Client: The target is a MarR family transcriptional regulator from Bradyrhizobium: MSKKSTRLQSAEPTVPVDHQKILGLAVNTLGRNIVWSLSKRTARHGVLPGVYPIIAWLMQLPDSTQAELSRLVGIEQPTMAITLRRMERDGLIQRKPDPDHGRRSHVTLSAKGRKLSQVMRAAAHEVEKLATDGLSAAEVDQFFRLAGIMIQNLNIERYGRK

The starting nanobody, numbered sequentially along its chain, is: QVQLQESGGGLVQPGGSLRLSCAASGDISSITTVGWYRQAPGHQRELVAVKVGKYLEFYTESVKGRFTISRDNARKMVYLQMNSLKPEDTAVYYCNARPNPWDDPDAIERSYWGQGTQVTVSS

Predicted structure:
């Protein structure tokens, strides 16, 4: 009697799902839904999903190197380099050579990039309101605290230290 | 209307420690990003450490594991604890504060800077 019918739907002992598998599934699904919702609001402005975190970080830190952006966004430098070249061609960013390191440049938002950032800001506020509907302010703060801890734990593994 | 004033710089031997302080005055309620930058003579100002909101901290590669940024909102203070100092850390250190650009559309260009404090690491 090894078939499903002996388990009955109501009182099965729960085998714990691997927390790592559950965490990754939940975080990736949330991330995709956020990107979908942002894209719904920004698509007519021609914004590709890979651009969102770069513009978001340049709003916080308007003068960053490619290496700094790679660490902040969490993507590898070759991918960041490709994305930044595309953003520069599209007029969203400007580069300034670093006078101390002739092969390094600092990235800033252009005027067009700053205008796009305001479109993204408005969309982000709407998406955040929808995503956090039913959560208290304390619950939202707790989510950011826990996410920050998890980001730092994985940054320690990836980069050695904070 | 935020004003920042750094203190705690000085001359220290390699391997030594300093704690930089940054006193803020004015209304800091909108400030979500605080940071420390440094500039050596003849060099461009560079990021050292930044704290975004309550929970996210980032450090430039050359100071990771040695420096710690912290913020005390009740005292309106930002700190940089600097351990295991090296001659390469010699610079003027600047405190920086920024409002949340997601709450204030004009915040992307709004940045508050202190006057700087000199740190010299030399035997």
């Amino acid at each position: 009697m090894s078939k499903k019918s002996t388990r009955l739907q109501s009182a099965e002992p729960t085998v714990p799902v691997d927390h790592q598998k559950i965490l990754g599934l939940a975080v990736n699904t949330l991330g995709r839904n956020i990107v979908w919702s942002l894209s719904k609001r920004t698509a007519r402005h021609g914004v590709l999903p890979g651009v969102y975190p770069i513009i978001a970080w340049l709003m916080q830190l308007p003068d960053s190197t490619q290496a700094e952006l790679s660490r902040l966004v969490g993507i590898e430098q070759p991918t960041m380099a490709i994305t930044l070249r595309r953003m520069e061609r599209d007029g969203l960013i400007q580069r300034k050579p670093d006078p101390d390191h002739g092969r390094r440049s600092h990235v800033t938002l252009s005027a067009k990039g700053r205008k796009l950032s305001q479109v993204m800001r408005a969309a982000a506020h709407e998406v955040e309101k929808l995503a956090t509907d039913g959560l208290s302010a304390a619950e939202v703060d707790q989510f950011f605290r826990l996410a920050g801890i998890m980001i730092q734990n994985l940054n320690i593994e990836r980069y050695g230290r904070k | 209307q935020v004003q920042l004033q750094e203190s705690g710089g000085g001359l220290v031997q390699p391997g030594g420690s300093l704690r930089l302080s940054c006193a803020a005055s004015g209304d800091i309620s909108s400030i979500t990003t605080v940071g420390w930058y440094r500039q050596a003579p003849g060099h461009q100002r560079e990021l050292v450490a930044v704290k975004v909101g309550k929970y996210l901290e980032f450090y430039t590669e050359s100071v990771k594991g040695r420096f710690t940024i912290s913020r005390d909102n009740a005292r309106k203070m930002v700190y940089l604890q600097m351990n295991s100092l090296k001659p390469e850390d010699t610079a003027v250190y600047y405190c920086n504060a920024r409002p949340n650009p997601w709450d204030d559309p004009d915040a992307i260009e709004r940045s508050y800077w202190g006057q700087g404090t000199q740190v010299t690491v030399s035997s």

Where does it sit?

Consultant: Against the target's stretch from Ala56 to Pro62, and on neighbouring helices carrying Arg71, Arg121 and Asp141. All structures and binding outcomes here come from prediction, not measurement.

Client: Is it correct that V52A outperforms the starting design, our first baseline?

Consultant: Incorrect; it is predicted to underperform. Val52 in CDR2 rests against the target's Trp57. Alanine still touches that ring but probably fills the space less well, and CDR3 loses a salt bridge to the target's Arg114.

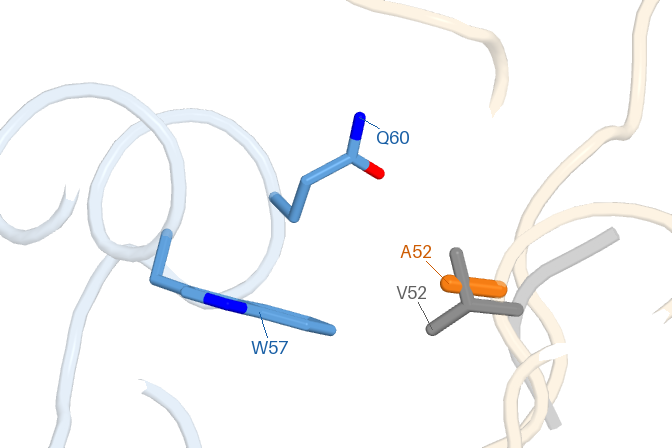
V52A beside the target's Trp57 and Gln60, with the old side chain gray, the new one orange and target residues blue. Only one of the repeated predictions is pictured each time, with dashes for its possible hydrogen bonds; the description keeps to bonds found in a majority of the models.

Client: Is D103E likely to make the binder stickier?

Consultant: No, predicted binding is about unchanged. Asp103 in CDR3 only grazes the target's Arg121, and the longer glutamate finds no lasting partner.

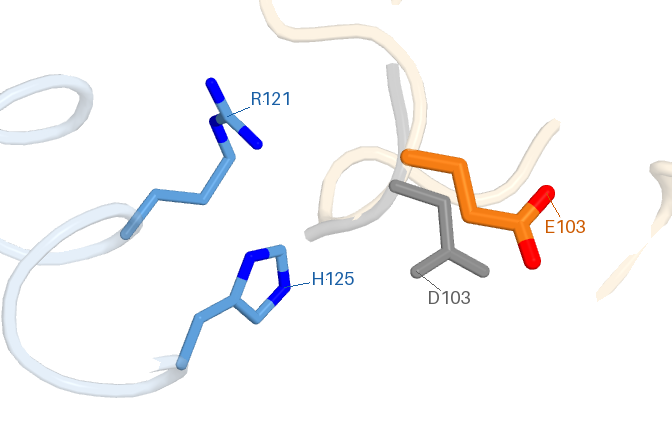
D103E with the target's Arg121 and His125.

Client: Is P101F harmful or helpful?

Consultant: Neither; the modelled effect is roughly neutral. Pro101 in CDR3 lies on the target's Met59 and Gln60. Phenylalanine keeps Met59 and reaches Ser117 and Arg121, but the binder's Trp102 loses the target's Ala56 and Met59, perhaps cancelling the gain.

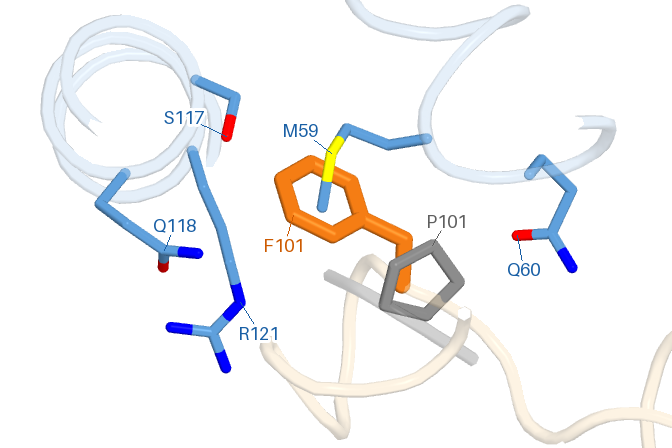
P101F with the target's Met59, Gln60, Ser117 and Arg121.

Client: Do T32F and P101A together cost us anything?

Consultant: No, they gain predicted binding, and this mutant becomes the baseline. Thr32 in CDR1 has no stable contact, whereas phenylalanine lies against the target's Gln60. Ala101 keeps proline's contact with Met59 but not Gln60, which now hydrogen-bonds to the binder's Asn100. Neither replacement can take the credit alone.

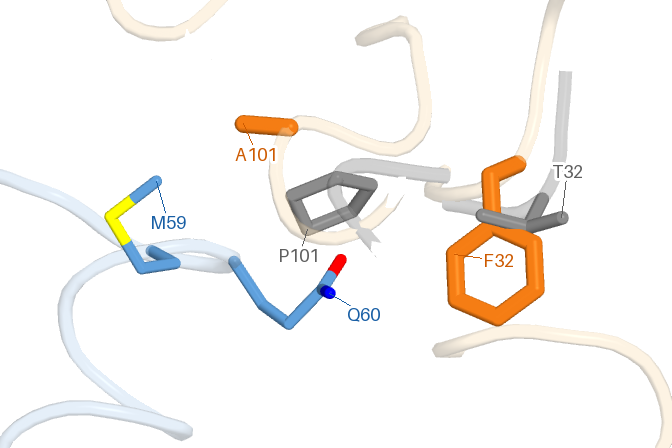
T32F and P101A with the target's Met59 and Gln60.

Client: Does D103W leave the target bound more firmly?

Consultant: No, far less firmly in the prediction. In this baseline Asp103 forms a salt bridge with the target's Arg121. Tryptophan instead spreads over Arg121, His125 and Glu128, while the binder's Trp102 leaves the target's Met59. The bulky ring may suit this charged surface poorly and displace its neighbour.

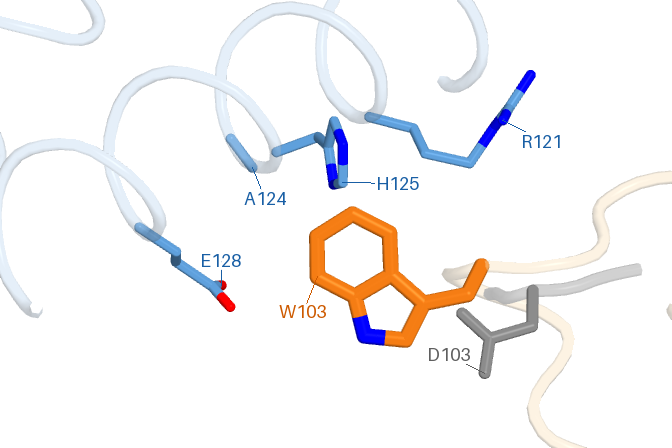
D103W with the target's Arg121, His125 and Glu128.

Client: Would it be correct to say D103K beats the baseline?

Consultant: Correct; it is predicted to do better, and we carry it forward. Reversing the charge trades the salt bridge with the target's Arg121 for one with Glu128. A flexible, positive side chain seems to suit this spot, though contacts also shift elsewhere, with the binder's Thr33 settling against the target's Gln60.

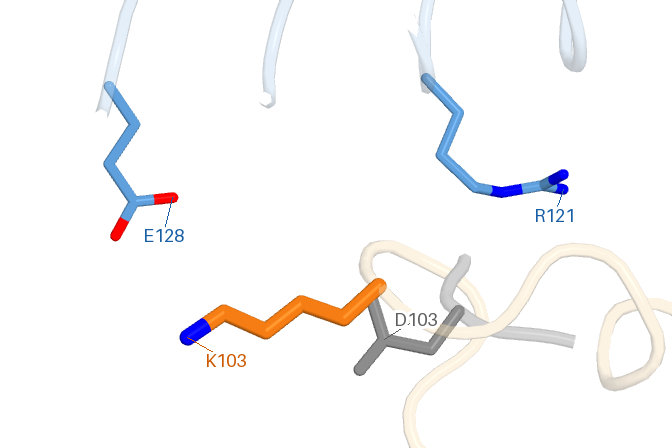
D103K with the target's Arg121 and Glu128.

Client: Is F58V likely to make it stickier?

Consultant: No, it is expected to be less sticky. Phe58 in CDR2 leans on the target's Leu72. Valine does too, but offers less hydrophobic surface. The binder's Lys54 and Tyr55 also let go of the target's Asp141, suggesting the loop shifts.

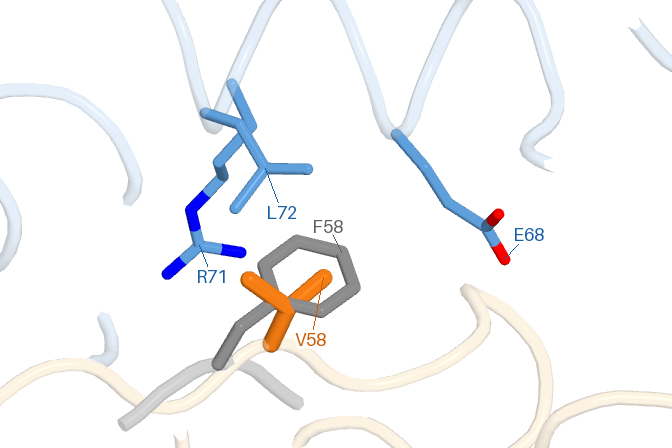
F58V with the target's Glu68, Arg71 and Leu72.

Client: Does I108E help or harm the complex?

Consultant: Neither, by prediction. Ile108 in CDR3 touches the target's Met59. Glutamate exchanges that for hydrogen bonds to Ser117 and Gln118 and a salt bridge with Arg121. Polar groups must shed water to pair, which may explain the even trade.

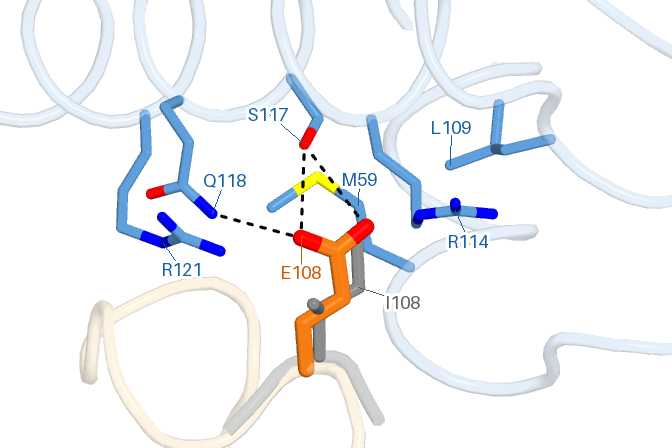
I108E with the target's Met59, Ser117, Gln118 and Arg121.

Client: Does N100K cost us binding?

Consultant: Yes, a large predicted loss. At this CDR3 position, asparagine and lysine both merely brush the target's Gln60, so local contacts don't explain it. Farther off, bonds to the target's His106 and Asp141 disappear, hinting that the binder sits differently.

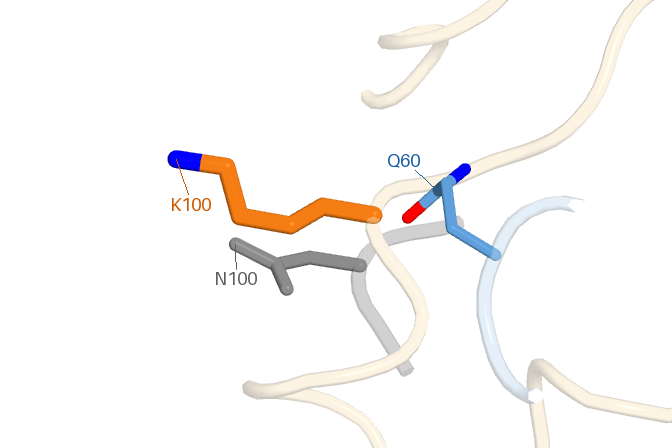
N100K with the target's Gln60.

Client: I'm curious whether V52I holds the target more firmly.

Consultant: No, about as firmly in the model. Isoleucine meets the target's Trp57 just as valine does. Given the alanine result, a branched hydrophobic side chain seems useful here, with no reward for an extra carbon.

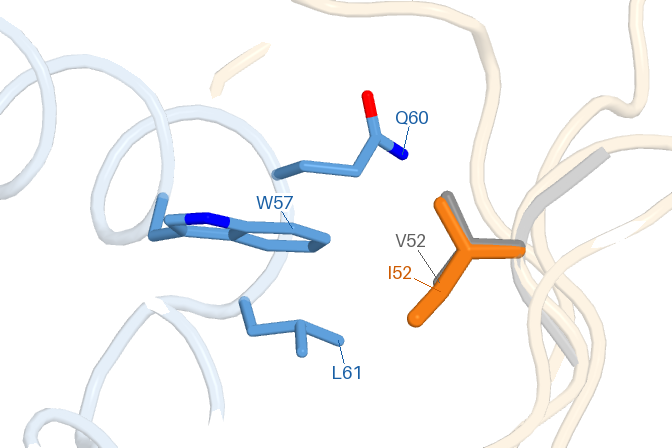
V52I with the target's Trp57, Gln60 and Leu61.

Client: Is it correct that Y55W outperforms the baseline?

Consultant: Incorrect; predicted performance is on par. Tyr55 in CDR2 hydrogen-bonds to the target's Asp141 and lies against Phe144 and Arg145. Tryptophan moves to Trp57, Gly148 and Ile151, and the binder's Lys54 loses its salt bridge to Asp141. New nonpolar contact may offset the missing polar bonds.

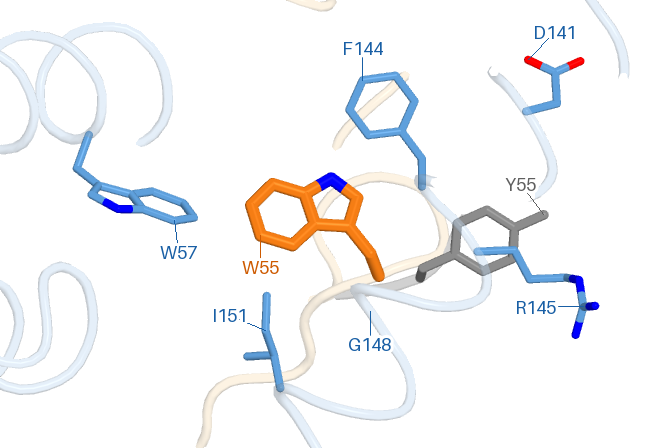
Y55W with the target's Trp57, Asp141, Phe144, Arg145, Gly148 and Ile151.

Client: Should I108F make the binder stickier?

Consultant: No, computed binding stays about level. Phenylalanine retains isoleucine's contact with the target's Met59 and adds Arg114. This position appears tolerant of quite different chemistry.

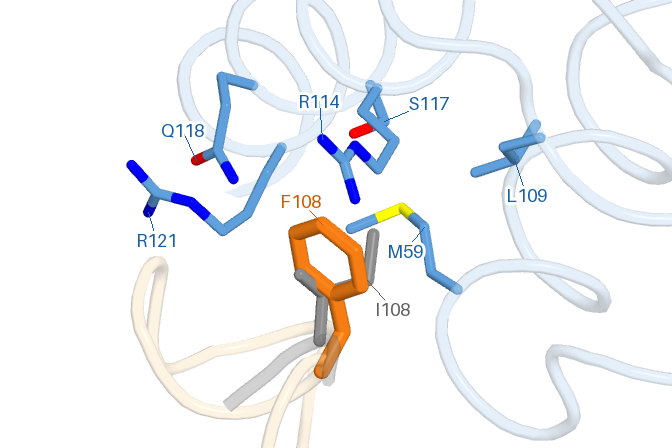
I108F with the target's Met59 and Arg114.

Client: Is T33D helpful or harmful?

Consultant: Very harmful, the prediction says. Thr33 in CDR1 both touches and hydrogen-bonds to the target's Gln60, and so does aspartate. Tucking a charge into this spot may be costly. Elsewhere, the binder's Trp102 loses the target's Trp57, and its Lys103 loses the target's Glu128.

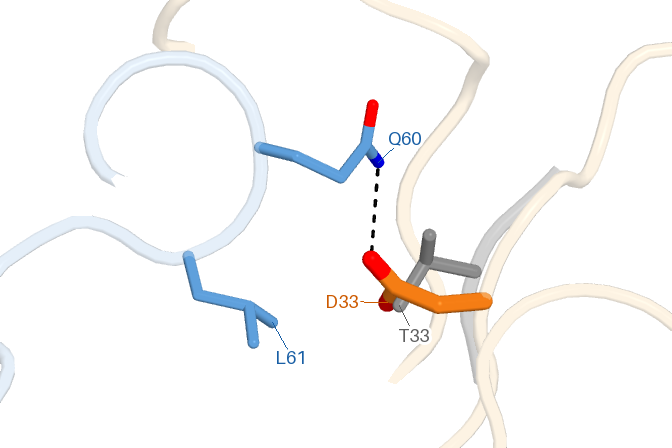
T33D with the target's Gln60 and Leu61.

Client: Does E57I cost us anything?

Consultant: No, predicted binding improves, making this the new baseline. The binder's Glu57, in CDR2, forms a salt bridge with the target's terminal Lys162, while isoleucine only skims Gln152. That hardly explains a gain. Possibly releasing the target's tail lets the binder settle better, since its Pro105 now meets the target's Met59 and Gln118.

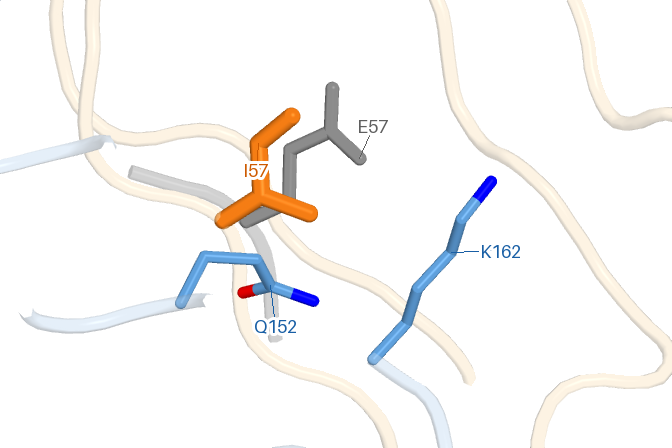
E57I with the target's Gln152 and Lys162.

Client: Does R98P leave the target more firmly bound?

Consultant: No, it is modelled as far less firmly bound. Arg98 in CDR3 lies along the target's Pro62, whereas proline just grazes Gln60. The binder's Pro99 and Ala101 lose backbone hydrogen bonds to Gln60, and its Trp102 loses a bond to the target's Ala56. Proline's restricted backbone probably distorts the loop.

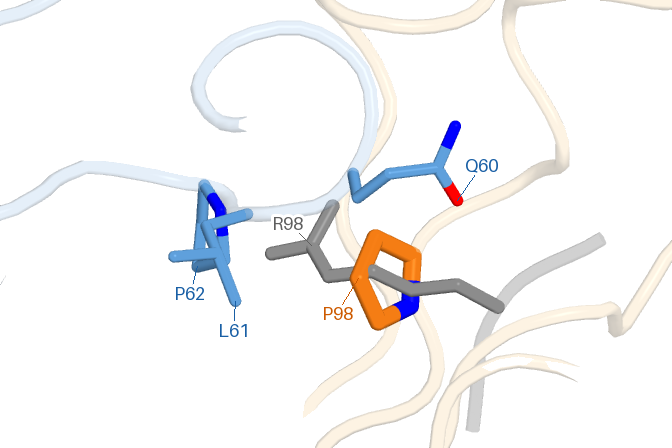
R98P with the target's Gln60, Leu61 and Pro62.

Client: Which design comes out best overall?

Consultant: The one carrying T32F, E57I, P101A and D103K. It is predicted to bind far better than the start, with a confidently modelled interface: QVQLQESGGGLVQPGGSLRLSCAASGDISSIFTVGWYRQAPGHQRELVAVKVGKYLIFYTESVKGRFTISRDNARKMVYLQMNSLKPEDTAVYYCNARPNAWKDPDAIERSYWGQGTQVTVSS

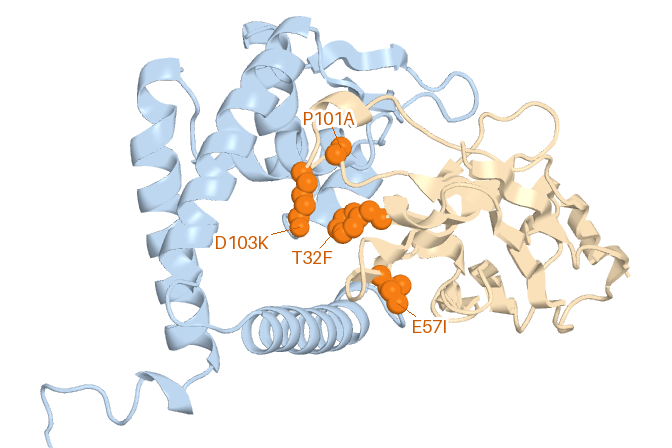
The final complex, with the target pale blue, the binder pale orange and side chains that differ from the start as orange spheres.

Client: What does this target want from a binder?

Consultant: The predictions favor close coverage of the target's Trp57, Met59, Gln60 and Pro62. On the binder, that means Phe32 and an uncharged Thr33 at Gln60, with Arg98, Ala101 and Trp102 in a CDR3 whose backbone can also bond to Gln60. In CDR2 they favor valine or isoleucine at 52, phenylalanine over valine at 58, and isoleucine over glutamate at 57. Either tyrosine or tryptophan serves at 55, and 108 is permissive.

Around the edge, the binder's Glu46, Lys54, Glu61 and Glu109 pair with the target's Arg104, Asp141, Arg71 and Arg114, respectively. Lysine is favored at binder position 103, although its bridge to Glu128 does not persist in the final model. The predictions argue against shrinking 52 or 58, and strongly against aspartate at 33, proline at 98, lysine at 100 and tryptophan at 103.